Designing a nanobody against a bacterial SMI1/KNR4 family protein

How can a binder cover a surface where oily side chains lie among charged and polar ones? Burying the oily groups helps, but polar groups that lose their water need new partners. A nanobody faces this problem on our target, a bacterial SMI1/KNR4 family protein. Every structure and every verdict on binding here comes from calculation, not experiment.

Target sequence: MPKFDLYPPELLPDGFRYPPELIDIAASGEYVPVGQWWFIDANSKAGRLAYSMRGHDGRNLIPFAKVDDGRGDVACFDGSDRSGDPVVLMLVLDESGRSYSYRNFQEWMKAEAVNS

Starting nanobody: QVQLVESGGGLVQPGGSLRLSCAASGFISSISIMNWVRQPPGKGLEWVSGISLATGFTVYADSVEGRFTIIRDNDKKMVYLQMTSLKTEDTAVYYCAKDLLAFERIPKNSRFHEGQGTQVTVSS

The predicted pose of the binder on its target:
């Protein structure tokens, strides 16, 4: 499994911190399955495109994963969350009106690992 | 339901230019991402370029950067790929695809390329 980068501090909102577990996953390069989600490499073309869209709807989003199960959603952290355990918010790329969130990264991993 | 139809392919000499079109019918979200992917003869799918329909931000594979330009026309529901300085290795069937962010990981299933594609052949 290839390693992936997280966005560097200069691209992050002041006070935002990634969850420690995601930092560990990114640094290890170890495959961590979460259903049909894949972690976005911030330095890739995908990471740059996702970053470009983070503020489009007025939210301050930090993208970290995308799903390939037909939804096509992009999982993001709330960049305004300064707790070090940020809320997970969805960037929904269609106009279905779907909106959902998870309390934090751990809850997102737990819920989405079921591949439901 | 969106249908995507590619056109504009053809036979061209090395160093030549060609403009591909992707016509979308049906509903397209204003925040959608449109992509070009290609399949060279006997090889798997290779991502080429992407554009945010909302912001116009563009990204390109290293192999085509500086030579290809992805263009949106939201009013006409069109996305184009302007190709210049074509090389024999650009020979492929080209597809447009919606909502692909896995530029190095193109899913084997299906839904991100919905047309028949358009053949580009770069040959002396």
């Amino acid at each position: 499994m290839p390693k992936f980068d997280l966005y560097p501090p200069e691209l992050l909102p002041d006070g935002f911190r990634y969850p420690p577990e995601l930092i560990d996953i990114a640094a290890s390069g170890e495959y961590v399955p979460v259903g049909q989600w894949w972690f976005i490499d911030a330095n890739s073309k995908a990471g740059r495109l996702a970053y470009s869209m983070r503020g489009h709807d007025g939210r301050n989003l930090i993208p970290f994963a995308k799903v390939d199960d037909g939804r096509g959603d992009v999982a993001c952290f709330d960049g305004s969350d300064r707790s070090g355990d940020p809320v997970v918010l969805m960037l929904v790329l269609d106009e279905s009106g779907r909106s959902y969130s998870y309390r934090n990264f751990q809850e997102w991993m737990k819920a989405e690992a079921v591949n439901s | 339901q969106v249908q995507l139809v590619e056109s504009g392919g053809g036979l061209v000499q090395p160093g030549g230019s060609l403009r591909l079109s992707c016509a979308a019918s049906g509903f397209i979200s204003s925040i959608s991402i449109m992509n070009w992917v290609r399949q060279p003869p006997g090889k798997g799918l290779e991502w080429v370029s992407g554009i945010s329909l909302a912001t116009g931000f563009t990204v390109y594979a290293d192999s085509v950067e500086g030579r290809f330009t992805i263009i949106r026309d939201n009013d006409k529901k069109m996305v184009y790929l302007q190709m210049t300085s074509l090389k024999t290795e650009d020979t492929a069937v080209y597809y447009c695809a919606k909502d692909l962010l896995a530029f190095e990981r193109i899913p084997k299933n299906s839904r991100f390329h919905e047309g028949q594609g358009t053949q580009v052949t770069v040959s002396s």

Numbering runs sequentially along each chain, without an antibody scheme, and all substitutions are in the binder.

Round 1. What does Ile33→Phe/Val59→Phe do to the starting design? Result: A large predicted loss, so the start is retained. Ile33 lies against target Leu49 and Met53, and Val59 against target Lys45 and Leu49, all on one helix. With both phenylalanines, the binder cannot be placed reliably. The rings may be too bulky, though neither can be blamed alone.

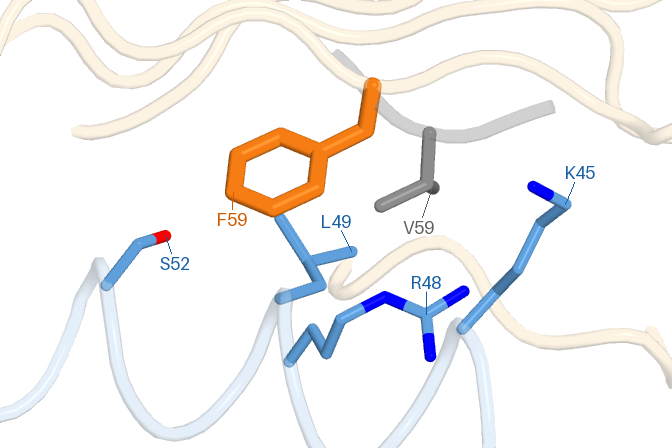
Val59→Phe near target Lys45, Arg48, Leu49 and Ser52, with the old side chain gray, the new one orange and target residues blue. Each close-up shows one of several predicted models, with close polar atoms joined by dashes; only those that persist from model to model count as bonds in the text.

Round 2. How does Ser52→Asp/Asp99→Tyr fare? Result: The calculation strongly favors it, and both substitutions are kept. Binder Ser52 rested on target Met53, whereas Asp52 hydrogen-bonds to target Ser52 and His56, a hydroxyl and an imidazole well suited to a carboxylate. Position 99 gives up a backbone hydrogen bond to target Lys66 and lies along target Leu93 and Asp94. Binder Thr55 also gains a hydrogen bond to target Ser52, while binder Phe27 leaves target Glu95. The new bonds plausibly help, but this round cannot divide the credit.

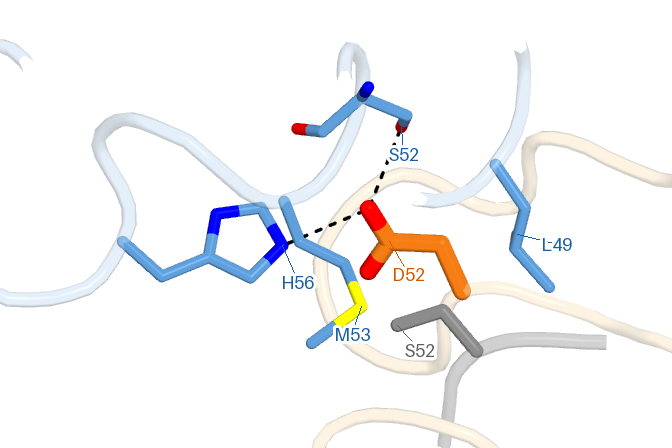
Ser52→Asp with target Leu49, Ser52, Met53 and His56.

Round 3. What follows from Ser30→His/Leu101→Ile? Result: It scores about level with the best design so far and is set aside. Position 30 only grazes the target either way. Leu101 touches target Leu49, Ala50, Lys66 and Val74, while isoleucine merely brushes target Ala46. The contacts do not explain why losing that packing costs so little.

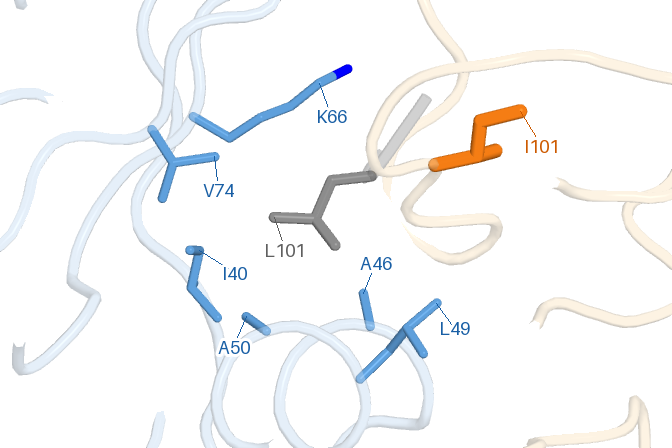
Leu101→Ile among target Ala46, Leu49, Ala50, Lys66 and Val74.

Round 4. Does removing a methyl group with Thr55→Ser matter? Result: The predicted effect is neutral, and threonine stays. The hydrogen bond to target Ser52 disappears, which suggests that it contributes little.

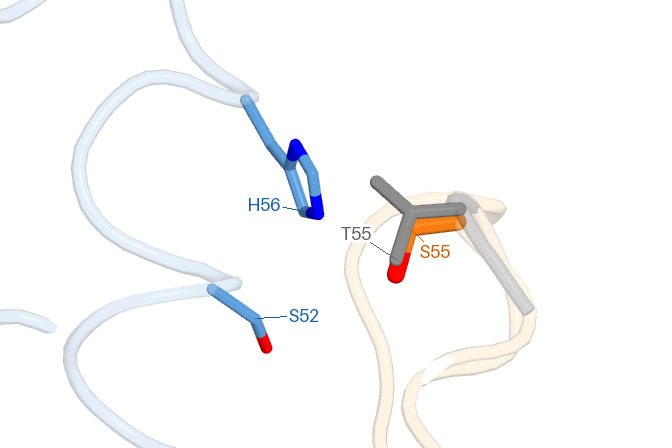
Thr55→Ser beside target Ser52 and His56.

Round 5. What about Ile51→Arg/Leu100→Gln? Result: There is no appreciable change in silico, and neither is adopted. Position 51 stays at the fringe of target Leu49, while Gln100 reaches target Gly72. Extra packing elsewhere may offset the loss of binder Arg105's salt bridge to target Asp68.

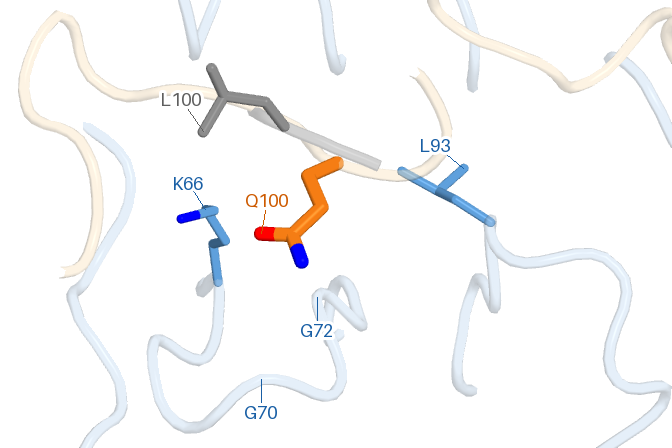
Leu100→Gln near target Lys66, Gly70, Gly72 and Leu93.

Round 6. Where does Asp52→Leu/Phe103→Tyr land? Result: It scores far below the best design so far and is dropped. Leucine touches target Met53 but cannot hydrogen-bond to target Ser52 or His56, and binder Thr55 loses its bond too. Tyr103 keeps target Lys45 but leaves target Ala46 and Leu49. Either substitution could contribute.

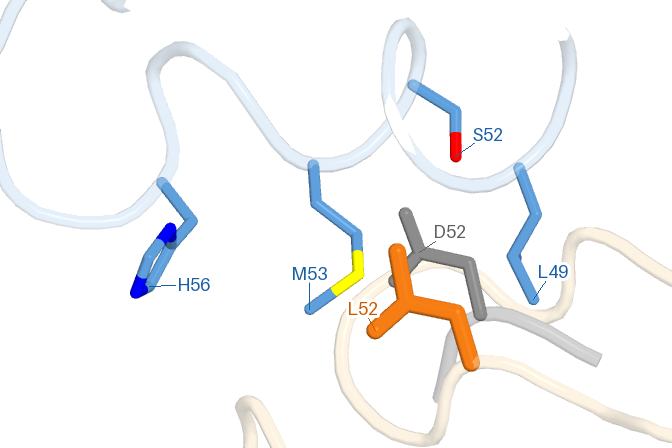
Asp52→Leu facing target Ser52, Met53 and His56.

Round 7. What happens with Thr55→Ser/Phe103→Val? Result: A predicted gain, and both are carried forward. The smaller Val103 trades contact with the target helix for target Lys66. Binder Asp52 adds packing against target Met53 and binder Tyr99 hydrogen-bonds to target Glu95, although binder Arg105 loses its salt bridge. Since Thr55→Ser alone is neutral, valine probably drives the gain, perhaps by letting its neighbors settle.

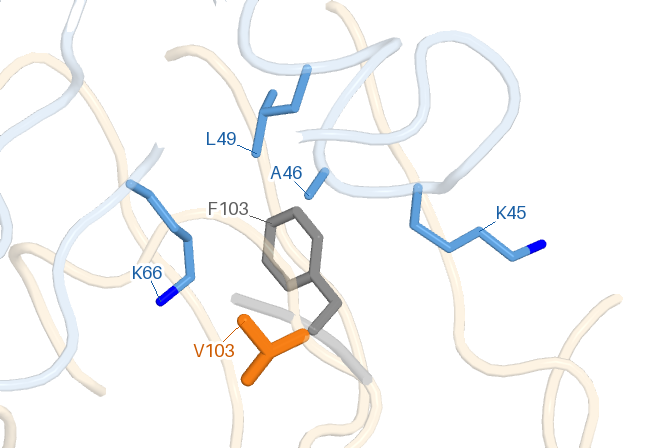
Phe103→Val with target Lys45, Ala46, Leu49 and Lys66.

Round 8. How does Asp52→Glu, the same charge on a longer arm, compare? Result: It is strongly disfavored by the calculation, so aspartate stays. Glutamate still touches target Met53 but loses the hydrogen bonds to target Ser52 and His56. This lone substitution suggests that charge is insufficient: the carboxylate must also sit at a suitable distance.

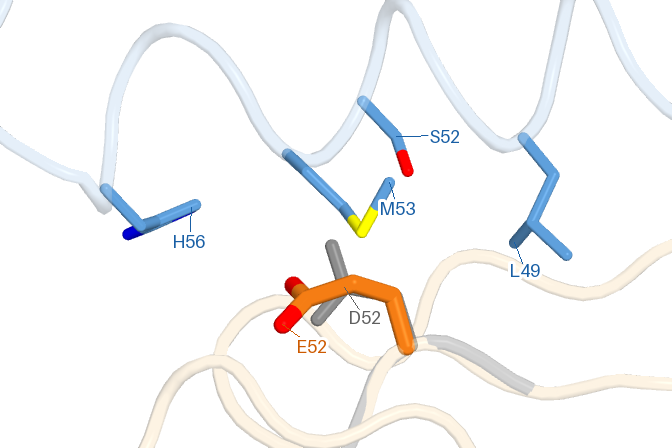
Asp52→Glu beside target Ser52, Met53 and His56.

Round 9. What comes of Ala54→Gln/Ser55→Trp? Result: The pair underperforms in silico and is discarded. Gln54 meets target His56 as alanine did, and Trp55 spreads over target Ser52, Gly55 and His56, where serine hardly reached. The added contact does not explain the loss, though covering polar groups without bonding to them may carry a cost.

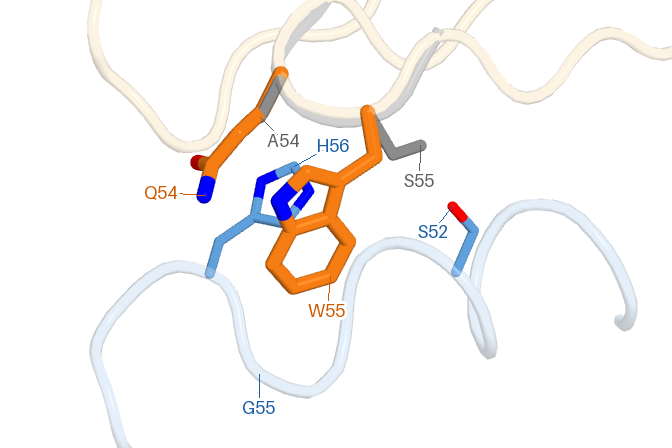
Ala54→Gln/Ser55→Trp with target Ser52, Gly55 and His56.

Round 10. What is the effect of Ser30→Lys/Asp52→Ser? Result: A large predicted loss, and neither is kept. Binder Ser30 by now hydrogen-bonds to target Glu95, whereas lysine finds no lasting partner despite its complementary charge. Serine at 52 retains only target Met53, probably being too short to bridge target Ser52 and His56. Both positions lose hydrogen bonds, so both are suspects.

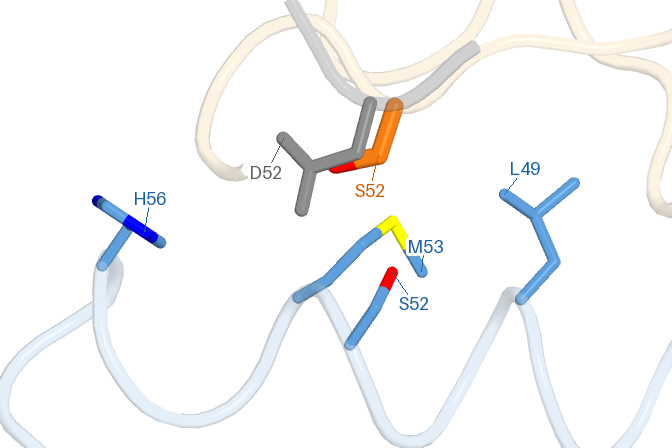
Asp52→Ser with target Leu49, Ser52, Met53 and His56.

Round 11. And Asp52→Ser/Ala102→Ser? Result: The predicted effect is strongly negative, leaving the best design so far unchanged. Position 102 exchanges packing against target Lys45 for a hydrogen bond to target Asp68. Position 52 again loses its hydrogen bonds, and binder Ala54 parts from target His56. The new bond apparently cannot compensate.

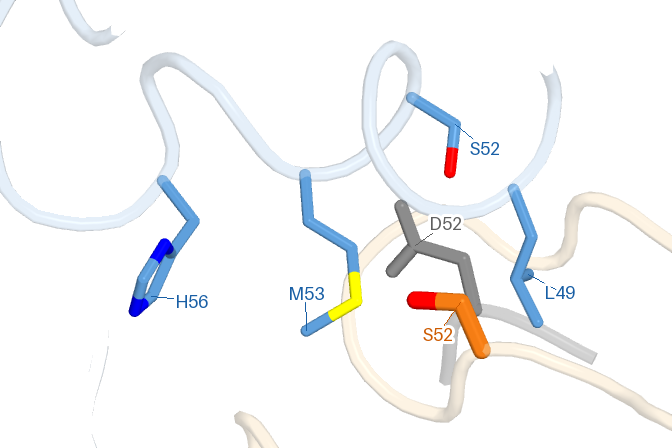
Asp52→Ser near target Ser52, Met53 and His56.

Round 12. What if Tyr99→Gly removes a side chain altogether? Result: It outperforms the best design so far in silico and replaces it. Tyrosine's packing along target Leu93, Asp94 and Glu95 goes, as does its hydrogen bond. In exchange, binder Leu101 gains a backbone hydrogen bond to target Lys66 while leaving target Ala50, binder Val103 meets target Ala46, and binder Arg105 regains its salt bridge to target Asp68. Glycine's small size and flexibility may let the whole loop seat better.

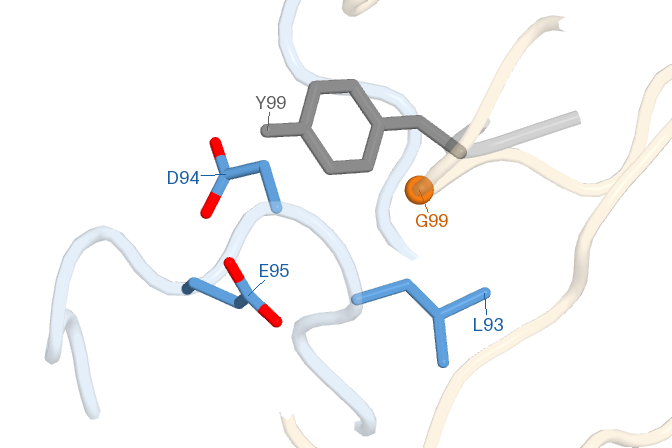
Tyr99→Gly beside target Leu93, Asp94 and Glu95.

Round 13. How is Asp52→Ser/Arg111→Leu judged? Result: The calculation disfavors it heavily, and it is dropped. Arg111 only skims target Gly70, and leucine makes no stable contact. The likelier cause is position 52, which once more gives up its bonds to target Ser52 and His56.

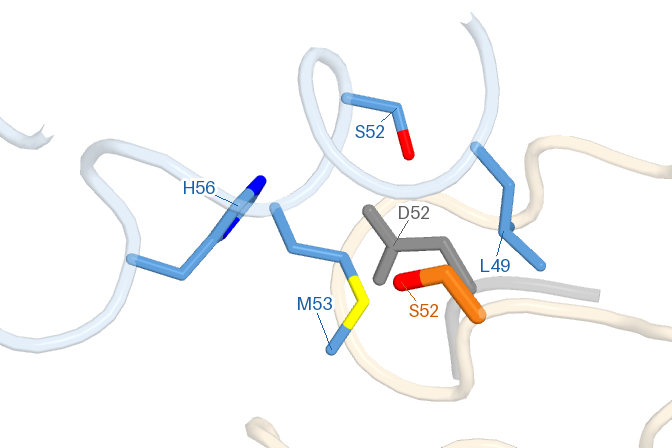
Asp52→Ser facing target Ser52, Met53 and His56.

Round 14. What does Asp52→Ser/Val59→Ile bring? Result: It scores far below the best design so far and is not kept. The hydrogen bonds at 52 vanish, Ile59 holds target Lys45 but loses target Leu49, and binder Leu101 loses its backbone bond to target Lys66. The pattern points to Asp52, although isoleucine may add to the cost.

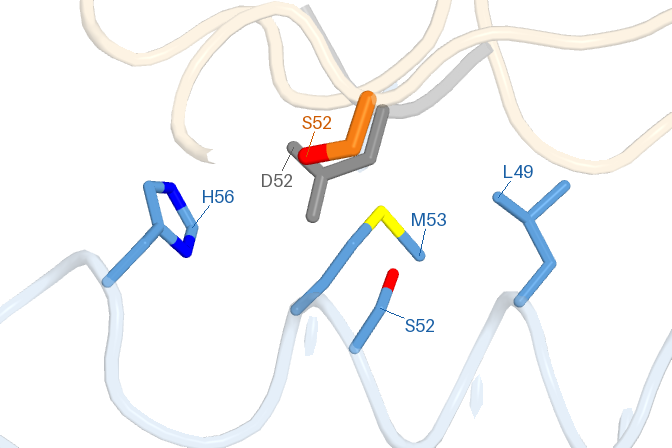
Asp52→Ser among target Leu49, Ser52, Met53 and His56.

Round 15. How about Val59→Phe/Glu104→Asp? Result: The predicted loss is large, and both are discarded. Phe59 contacts target Arg48 and Leu49 but leaves target Lys45, as does the shortened acid at 104. The binder shifts, bringing its Leu100 onto target Ala46, Ala50 and Val74 while its Asp52 and Phe57 lose some packing. As in round 1, a ring at 59 may be too large, but it is never tested alone.

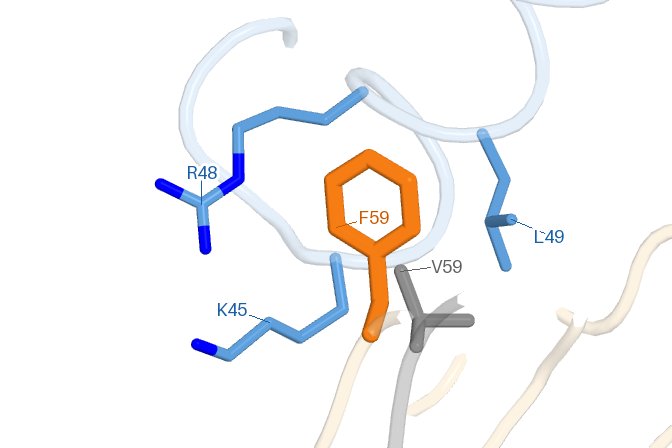
Val59→Phe with target Lys45, Arg48 and Leu49.

Round 16. Where does Gly99→His/Ala102→Trp fall? Result: It scores below the best design so far and is set aside. His99 lies along target Leu93, Asp94 and Glu95, much as tyrosine did. Trp102 finds no consistent partner, where alanine brushed target Lys66. Added bulk at either position may hinder the loop's fit.

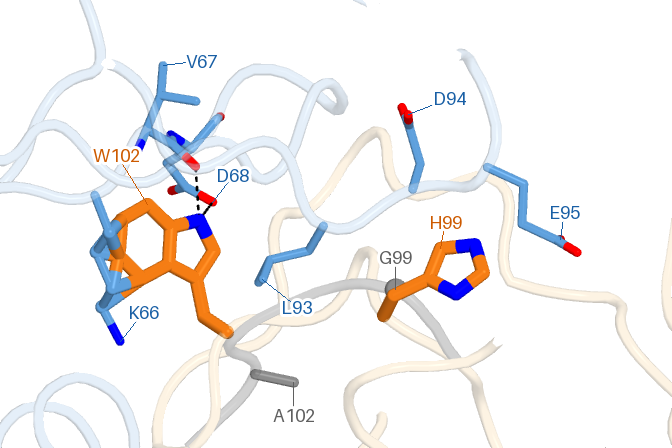
Gly99→His/Ala102→Trp near target Lys66, Asp68, Leu93, Asp94 and Glu95.

Round 17. What does Ile31→Tyr/Ser32→Phe do? Result: The predicted effect is negative, so neither is adopted. Ile31 rests against target His56 and Asp57, whereas tyrosine only grazes target Val92 and Leu93. Phe32 loses serine's hydrogen bond to the backbone of target Leu93. Either lost interaction could account for the outcome.

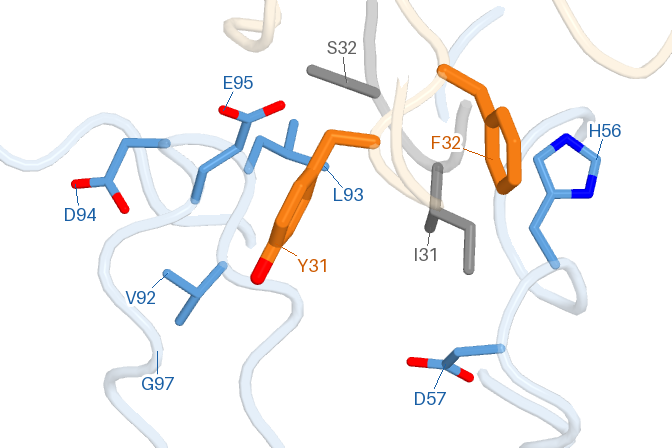
Ile31→Tyr/Ser32→Phe with target His56, Asp57, Val92 and Leu93.

The best design overall comes from round 12 and carries Ser52→Asp/Thr55→Ser/Asp99→Gly/Phe103→Val. It scores far above the start, and its interface is predicted with confidence.

Final nanobody: QVQLVESGGGLVQPGGSLRLSCAASGFISSISIMNWVRQPPGKGLEWVSGIDLASGFTVYADSVEGRFTIIRDNDKKMVYLQMTSLKTEDTAVYYCAKGLLAVERIPKNSRFHEGQGTQVTVSS

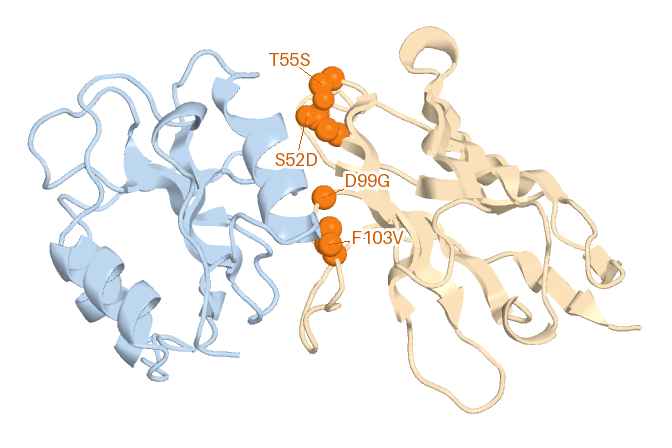
The final complex, with the target pale blue, the binder pale orange and side chains that differ from the start as orange spheres.

So what does this target want from a binder? Above all, the predictions favor aspartate at binder position 52, hydrogen-bonded to target Ser52 and His56. Every design that replaces it scores far lower, even with glutamate.

The favored design covers target Leu49 with hydrophobic side chains at binder Ile33, Phe57, Val59 and Leu101, and keeps Ile31 and Ser32 for packing and a hydrogen bond. Charges pair around this patch: binder Asp62 and Glu65 with target Lys45, binder Lys98 with target Glu95, and binder Arg105 with target Asp68, although no round tests these pairs directly.

The predictions also favor small residues in the binder's long loop, glycine at 99 and valine at 103. They caution against aromatic rings at 31, 32, 33, 55, 59 and 102, with the caveat that each is tried only alongside another substitution.